Minibinder mutants against a Gemella morbillorum CHAP domain-containing protein

The target was a CHAP domain-containing protein from Gemella morbillorum.

Target sequence: MATNSWVDNGRYYVGPSGAWEQSIGKSATGRASLDSVLNIARNYLGVQSGSEEHKKIVDAYNSVNPKPVGYTAKYSDDWCDIFVTTVFQQAGLSHLIGRECGVQRHIGILEQKGIWKGKTQPKVGDIVTFDWDGGGWADHIGIVESVNNGVITTIEGNSAQYAGDTAPTKVNRKTYNWDSRYIKGYARPMY

Starting binder sequence: QRRFSAKNPADVQKVFAAAYRRSGGRFNPLDKRYDKMLYAVINRRATAEELDRLVNEIVEELQ

The two are predicted to dock like this:
């Protein structure tokens, strides 16, 4: 069975389990599309850089043409946006956010789609972007899993547990104040 | 005659893809340093004709 692929000209996506999933546009319930994205992201929690599961994420990203900037991602690459792009791809929802491997270029796509909200109150399912060094260039990205009293929980690929950590990066669940100085802004996919 | 714009994702794709191809694969489009160099090229509002020269300059800097 074909998994992690588009069928019927993008109307249906066959997910990781091989089950048929409706993927075209905004579904009759945006909740189903949102749940699919979050469930796929959650299923990757703990996947470490260098693992076979990490390599499968990179391979899935590389299986879709045209590749962003004509570039085939390597297993050694920073993969935070490869992860986010692949999660939406596997949910059959690439059209909601576009495809990229570079966060700053991806923000440009999010802006063109009219879904960039900037640094405003987030909602579950938003894409969150970061600028860790304050240089004005986004360098990290994740998916907002929950929002509670201004505190967000995210799921992020290629994430270190803490600054300076030498352990392998992984798909990680993290928390932030929604208005953290390191957050560049949010985009809101139209689930 | 049309000048590239950083506000146009298709233009950004063209510039980054050209840099990657011309570098023989040495340009890494995930390297933030190269992002800044290539956005500077785009922000000068280069035309298609000017792009080839500017990308070649960036590729030479990578060596």
């Amino acid at each position: 069975m074909a998994t992690n692929s588009w069928v019927d000209n993008g109307r249906y996506y066959v997910g990781p389990s091989g089950a048929w999933e409706q993927s075209i546009g905004k579904s009759a319930t945006g909740r189903a599309s949102l749940d699919s994205v979050l469930n796929i992201a959650r299923n990757y929690l703990g996947v470490q850089s260098g693992s076979e599961e990490h390599k499968k994420i990179v391979d899935a990203y590389n299986s879709v043409n045209p590749k962003p900037v004509g570039y085939t991602a390597k297993y050694s690459d920073d993969w935070c946006d490869i992860f986010v792009t692949t999660v939406f791809q596997q949910a059959g929802l690439s059209h909601l956010i576009g495809r990229e491997c570079g966060v700053q270029r991806h923000i440009g796509i999010l802006e063109q789609k009219g879904i960039w909200k900037g640094k405003t109150q987030p909602k579950v399912g938003d894409i969150v972007t970061f600028d860790w060094d304050g240089g004005g260039w986004a360098d990290h990205i994740g998916i907002v899993e929950s929002v509670n009293n201004g505190v967000i929980t995210t799921i992020e690929g290629n994430s270190a547990q803490y600054a300076g950590d030498t352990a392998p990066t992984k798909v990680n669940r993290k928390t932030y104040n929604w208005d953290s100085r390191y957050i560049k802004g949010y985009a809101r996919p139209m689930y | 005659q049309r000048r590239f714009s950083a506000k146009n994702p298709a233009d950004v794709q063209k510039v980054f893809a050209a840099a990657y191809r011309r570098s023989g694969g040495r340009f890494n489009p995930l390297d933030k340093r190269y992002d800044k160099m290539l956005y500077a090229v785009i922000n000068r509002r280069a035309t298609a004709e000017e792009l080839d020269r500017l990308v070649n300059e960036i590729v030479e800097e990578l060596q």

All structures and binding effects described here were predicted computationally, not measured.

L30V yielded a binder predicted to grip the target more firmly than the starting sequence. In the loop between the binder's helices, Leu30 had rested against target Asp77 and Cys101. Val30 kept both and added target Tyr71 and Asp78, while binder Asn28 gained a hydrogen bond to that tyrosine. The shorter side chain may have let the loop sit closer, although the first helix lost some packing. This mutant became the parent sequence.

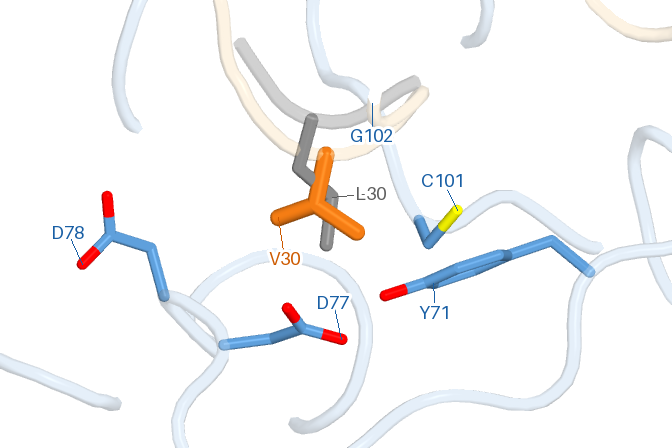
L30V with target Tyr71, Asp77, Asp78 and Cys101, showing the old side chain in gray, the new one in orange and target residues in blue. Dashes in these pictures mark polar contacts in a single prediction; the discussion ignores those that don't recur across predictions.

With Y20D/V30Y in place, the target was predicted to be engaged far worse than by the parent sequence. Binder Tyr20, in the first helix, and Val30 had both leaned on target Tyr71, and the mutant could not be placed reliably on the target. Trading an aromatic contact for a charge, or crowding the loop with a large ring, could each have been responsible.

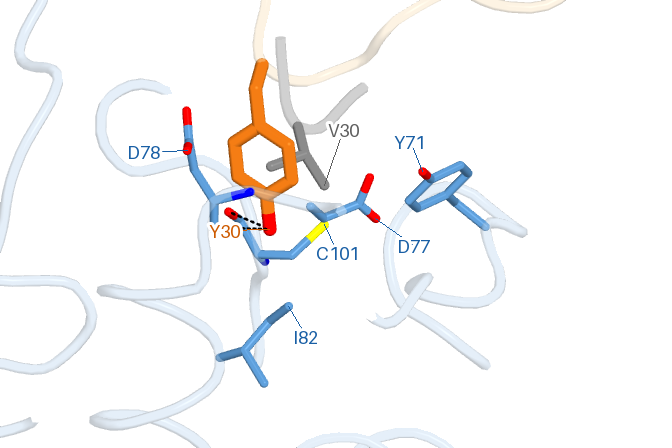
V30Y with target Tyr71, Asp77, Asp78, Ile82 and Cys101.

For D35G, the computed binding outlook was negative. Asp35, in the binder's second helix, had lain against target Trp137, which glycine only grazed. Binder Phe16 picked up target Val69 and Trp137, and binder Tyr20 reached target Gly70, but in this Val30 background those gains apparently did not make up for the missing side chain.

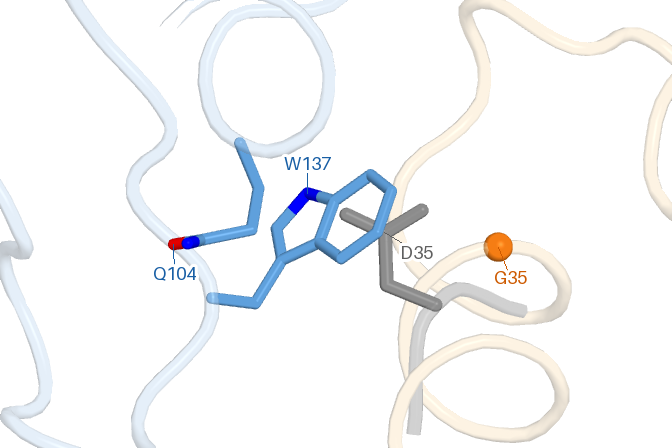
D35G with target Gln104 and Trp137.

The verdict on D35W/K36L was that predicted binding worsened. Both second-helix positions stayed in contact with target Trp137, and the new tryptophan also reached target Gln104. Binder Tyr39 gained a hydrogen bond to the backbone of target Arg105. These added contacts did not explain the decline, and the parent sequence was kept.

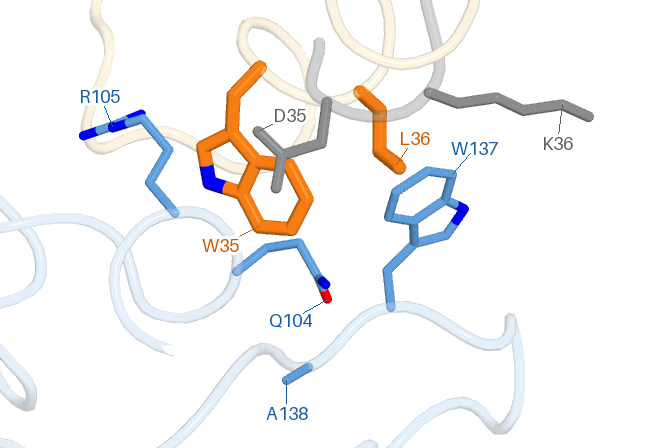
D35W/K36L with target Gln104, Arg105, Trp137 and Ala138.

Mutant V30L/K32N had lower predicted affinity than the parent sequence. Restoring leucine gave up the contacts that binder Val30 and Asn28 had made with target Tyr71, though binder Asp35 formed a salt bridge with target Arg105. In the second helix, Lys32 had sat against target Asp139, which the shorter, neutral asparagine hardly reached. Leu30 alone had already ranked below Val30, so the share due to K32N was unclear.

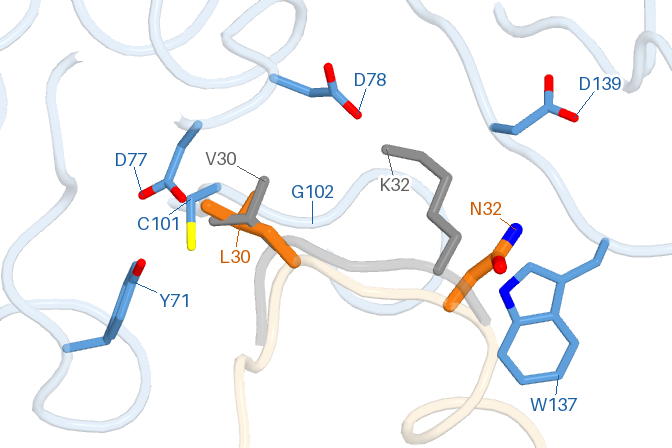
V30L/K32N with target Tyr71, Asp77, Cys101, Trp137 and Asp139.

Next came V30L/D35G, which improved predicted binding. Binder Leu30 again touched target Asp77 and Cys101, and binder Gly35 only brushed target Trp137. Binder Phe16 and Tyr20 regained target Val69 and Gly70, respectively. Either mutation alone ranked below the Val30 parent sequence, so the effect of each depended on the other. The two positions may have jointly influenced how the binder was seated, but the contacts did not reveal how. This mutant became the parent sequence, now differing from the start only by D35G.

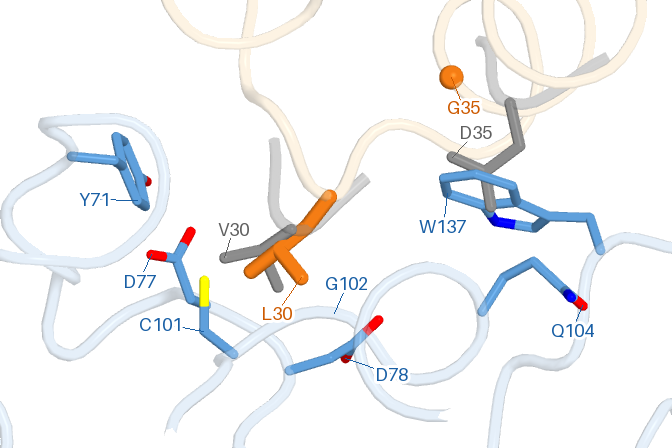
V30L/D35G with target Tyr71, Asp77, Cys101, Gln104 and Trp137.

Q13F/Y39T gave a binder expected to hold the target far less firmly than the parent sequence. Gln13, in the first helix, had hydrogen-bonded to the backbone of target Val69; phenylalanine touched target Pro68 and Val69 but could not supply that bond. Tyr39, in the second helix, had hydrogen-bonded to target Gln104 and lain against both it and Trp137, whereas threonine reached only Trp137. The loss of polar anchoring on either helix may have contributed.

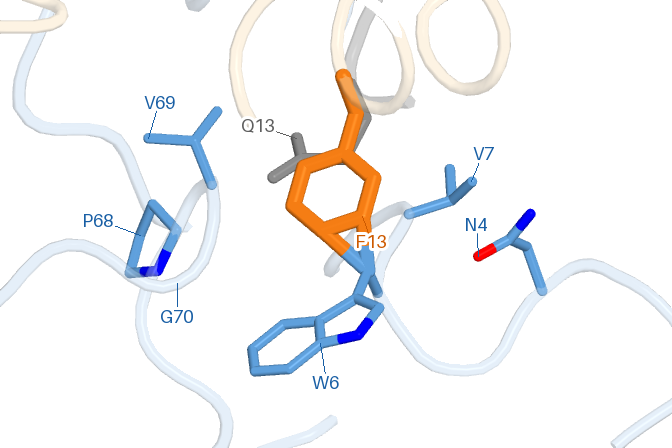
Q13F with target Trp6, Pro68, Val69 and Gly70, with the old binder overlaid on the new pose.

With P29L in place, modelled engagement of the target was far worse than with the parent sequence. Leucine preserved the loop proline's contacts with target Val69 and Tyr71 and its backbone hydrogen bond to target Arg105. However, neighbouring binder Asn28 lost its hydrogen bond to target Asp77. Proline restricts the backbone, so it probably helped hold the loop in a suitable shape.

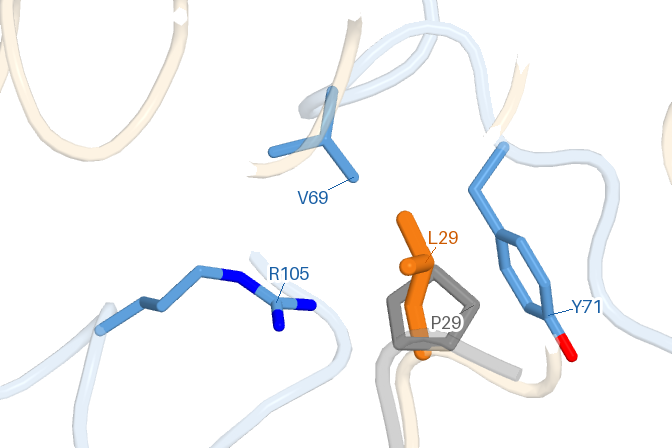
P29L with target Val69, Tyr71 and Arg105.

The predicted binding outlook for Q13E/L30H was strongly negative. Binder Glu13 retained the hydrogen bond to the backbone of target Val69 but brought a negative charge near target Glu100. Binder His30 kept leucine's partners and added target Tyr71. Charge repulsion was a plausible cause, although the polar ring in the loop could also have been costly.

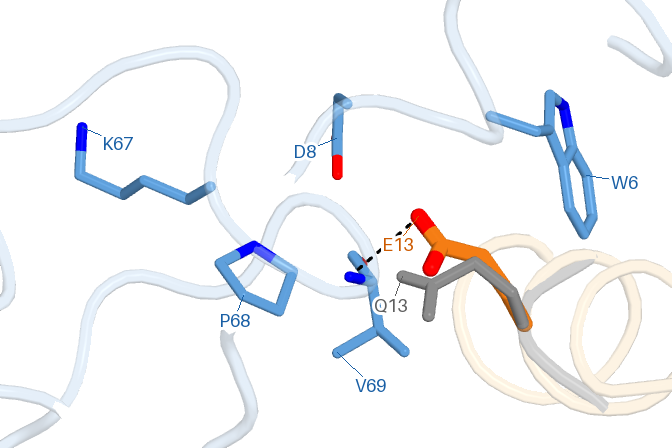
Q13E with target Trp6, Asp8, Lys67, Pro68 and Val69, with the old binder overlaid on the new pose.

For K32F/K36I, the computed verdict was much worse binding. In the parent sequence, binder Lys32 formed salt bridges with target Asp133 and Asp139, binder Lys36 paired with Asp133, and both lay along target Trp137. The mutant had no dependable bound arrangement. Lysine offers both a hydrocarbon stem for the ring and a charge for the aspartates, and purely hydrophobic replacements probably suited this acidic patch poorly.

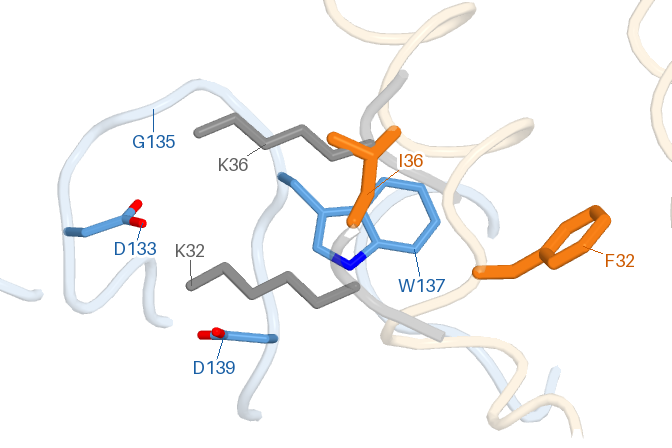
K32F/K36I with target Asp133, Gly135, Trp137 and Asp139, with the mutant overlaid on the pose of the parent sequence.

Mutant P29Q showed lower computed affinity than the parent sequence. Glutamine made no lasting contact with the target, giving up proline's packing against target Val69 and Tyr71 and the backbone hydrogen bond to target Arg105. As with leucine, the result suggested that the loop benefited from proline's compact, rigid ring.

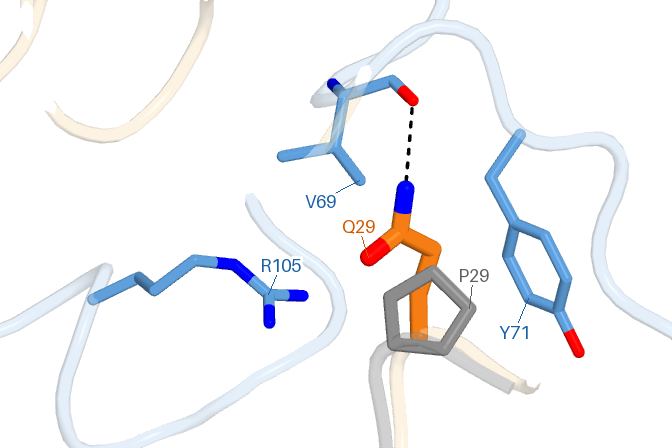
P29Q with target Val69, Tyr71 and Arg105.

Next came K14A/L38I, which strengthened modelled binding. Neither binder position 14, in the first helix, nor 38, in the second, touched the target consistently before or after mutation. Elsewhere, binder Tyr39 gained a hydrogen bond to the backbone of target Arg105, while binder Gln13 lost its bond to the backbone of target Val69. An indirect effect on helix stability or positioning was possible, but neither mutation was tested alone. Both were carried into the parent sequence.

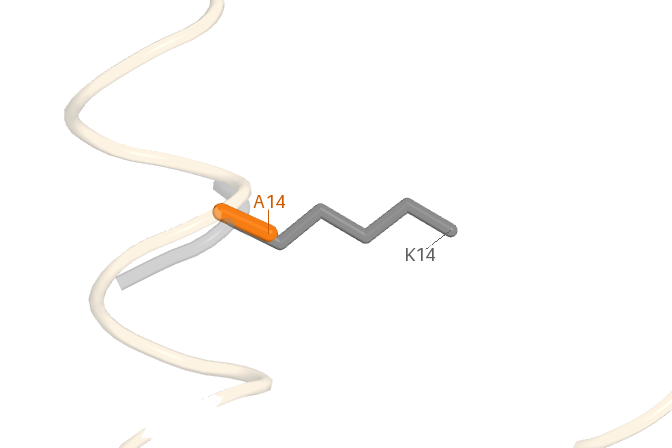
K14A, with no target residue near enough to be drawn.

N8L/K32Y produced a binder predicted to grip the target much less firmly than the parent sequence. Binder Asn8, in a loop, had only skimmed target Gln112, and leucine found no regular partner. Binder Tyr32 lost lysine's salt bridges to target Asp133 and Asp139 and scarcely met Trp137. The binder shifted, its Asn28 losing the bond to target Asp77 and its Tyr39 losing hold of target Arg105. The missing charge seemed the likelier cause, though N8L could not be excluded.

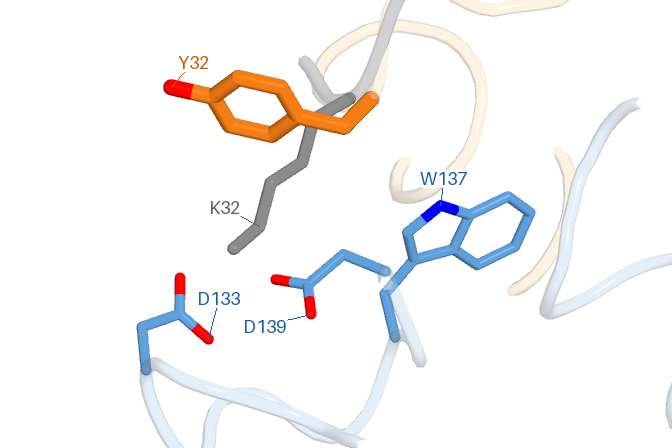
K32Y with target Asp133, Trp137 and Asp139.

With L30K in place, predicted engagement was far poorer than with the parent sequence. Binder Leu30 had nestled against target Asp77 and Cys101, and the lysine mutant yielded no credible binding mode. Despite the nearby target aspartates, this site appeared to prefer a compact nonpolar side chain, perhaps because a long, charged one was costly to bury.

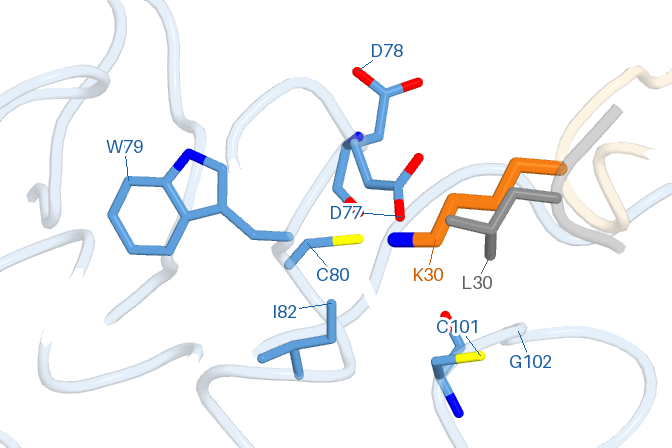
L30K with target Asp77, Asp78, Trp79, Cys80 and Cys101, with the mutant overlaid on the pose of the parent sequence.

For A17M/Y39Q, the modelled binding outlook was sharply negative. Met17, in the binder's first helix, touched target Val69 as alanine had. Binder Gln39 kept target Trp137 but lost tyrosine's packing against target Gln104 and Arg105 and its bond to the Arg105 backbone. Gains elsewhere, including a salt bridge from binder Lys36 to target Asp133, did not compensate. The result resembled that of the Thr39 mutant and pointed to the value of tyrosine's reach, although both mutants carried a second mutation.

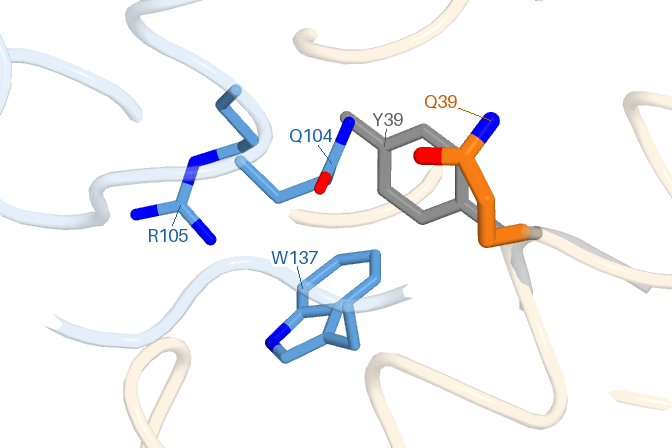
Y39Q with target Gln104, Arg105 and Trp137.

The best design overall carried K14A/D35G/L38I. It was predicted to bind far better than the starting sequence, and its interface was modelled with confidence.

Final binder sequence: QRRFSAKNPADVQAVFAAAYRRSGGRFNPLDKRYGKMIYAVINRRATAEELDRLVNEIVEELQ

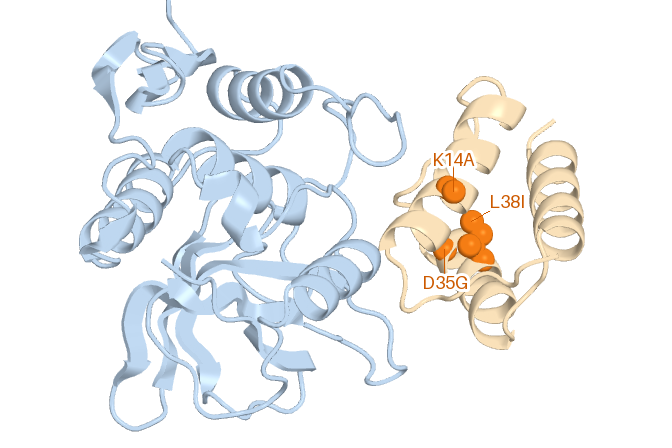
The final complex, with the target in pale blue, the binder in pale orange and side chains that differ from the start as orange spheres.

Overall, the predictions favored a first helix that set Pro9 against target Gly108, Ile109 and Gln112, and spread Val12, Phe16, Ala17 and Tyr20 over target Arg105 and the Val69 to Tyr71 loop. Binder position 13 appeared to suit neutral, hydrogen-bonding glutamine beside target Glu100. In the binder's loop, they favored Asn28 bonded to target Asp77, a rigid Pro29, and a branched aliphatic residue at position 30: valine when paired with Asp35 or, better, leucine when paired with Gly35. On the second helix, they favored Lys32 facing target Asp133 and Asp139, Lys36 along target Trp137, and Tyr39 spanning target Gln104, Arg105 and Trp137. Binder Ala14 and Ile38 helped as a pair without directly holding the target.

The predictions argued against replacing binder Pro29 or putting lysine at position 30. On the less direct evidence of double mutants, they also disfavored aromatic rings at position 30, acidic residues at 13 or 20, removal of the positive charges at 32 and 36, and smaller side chains at 39.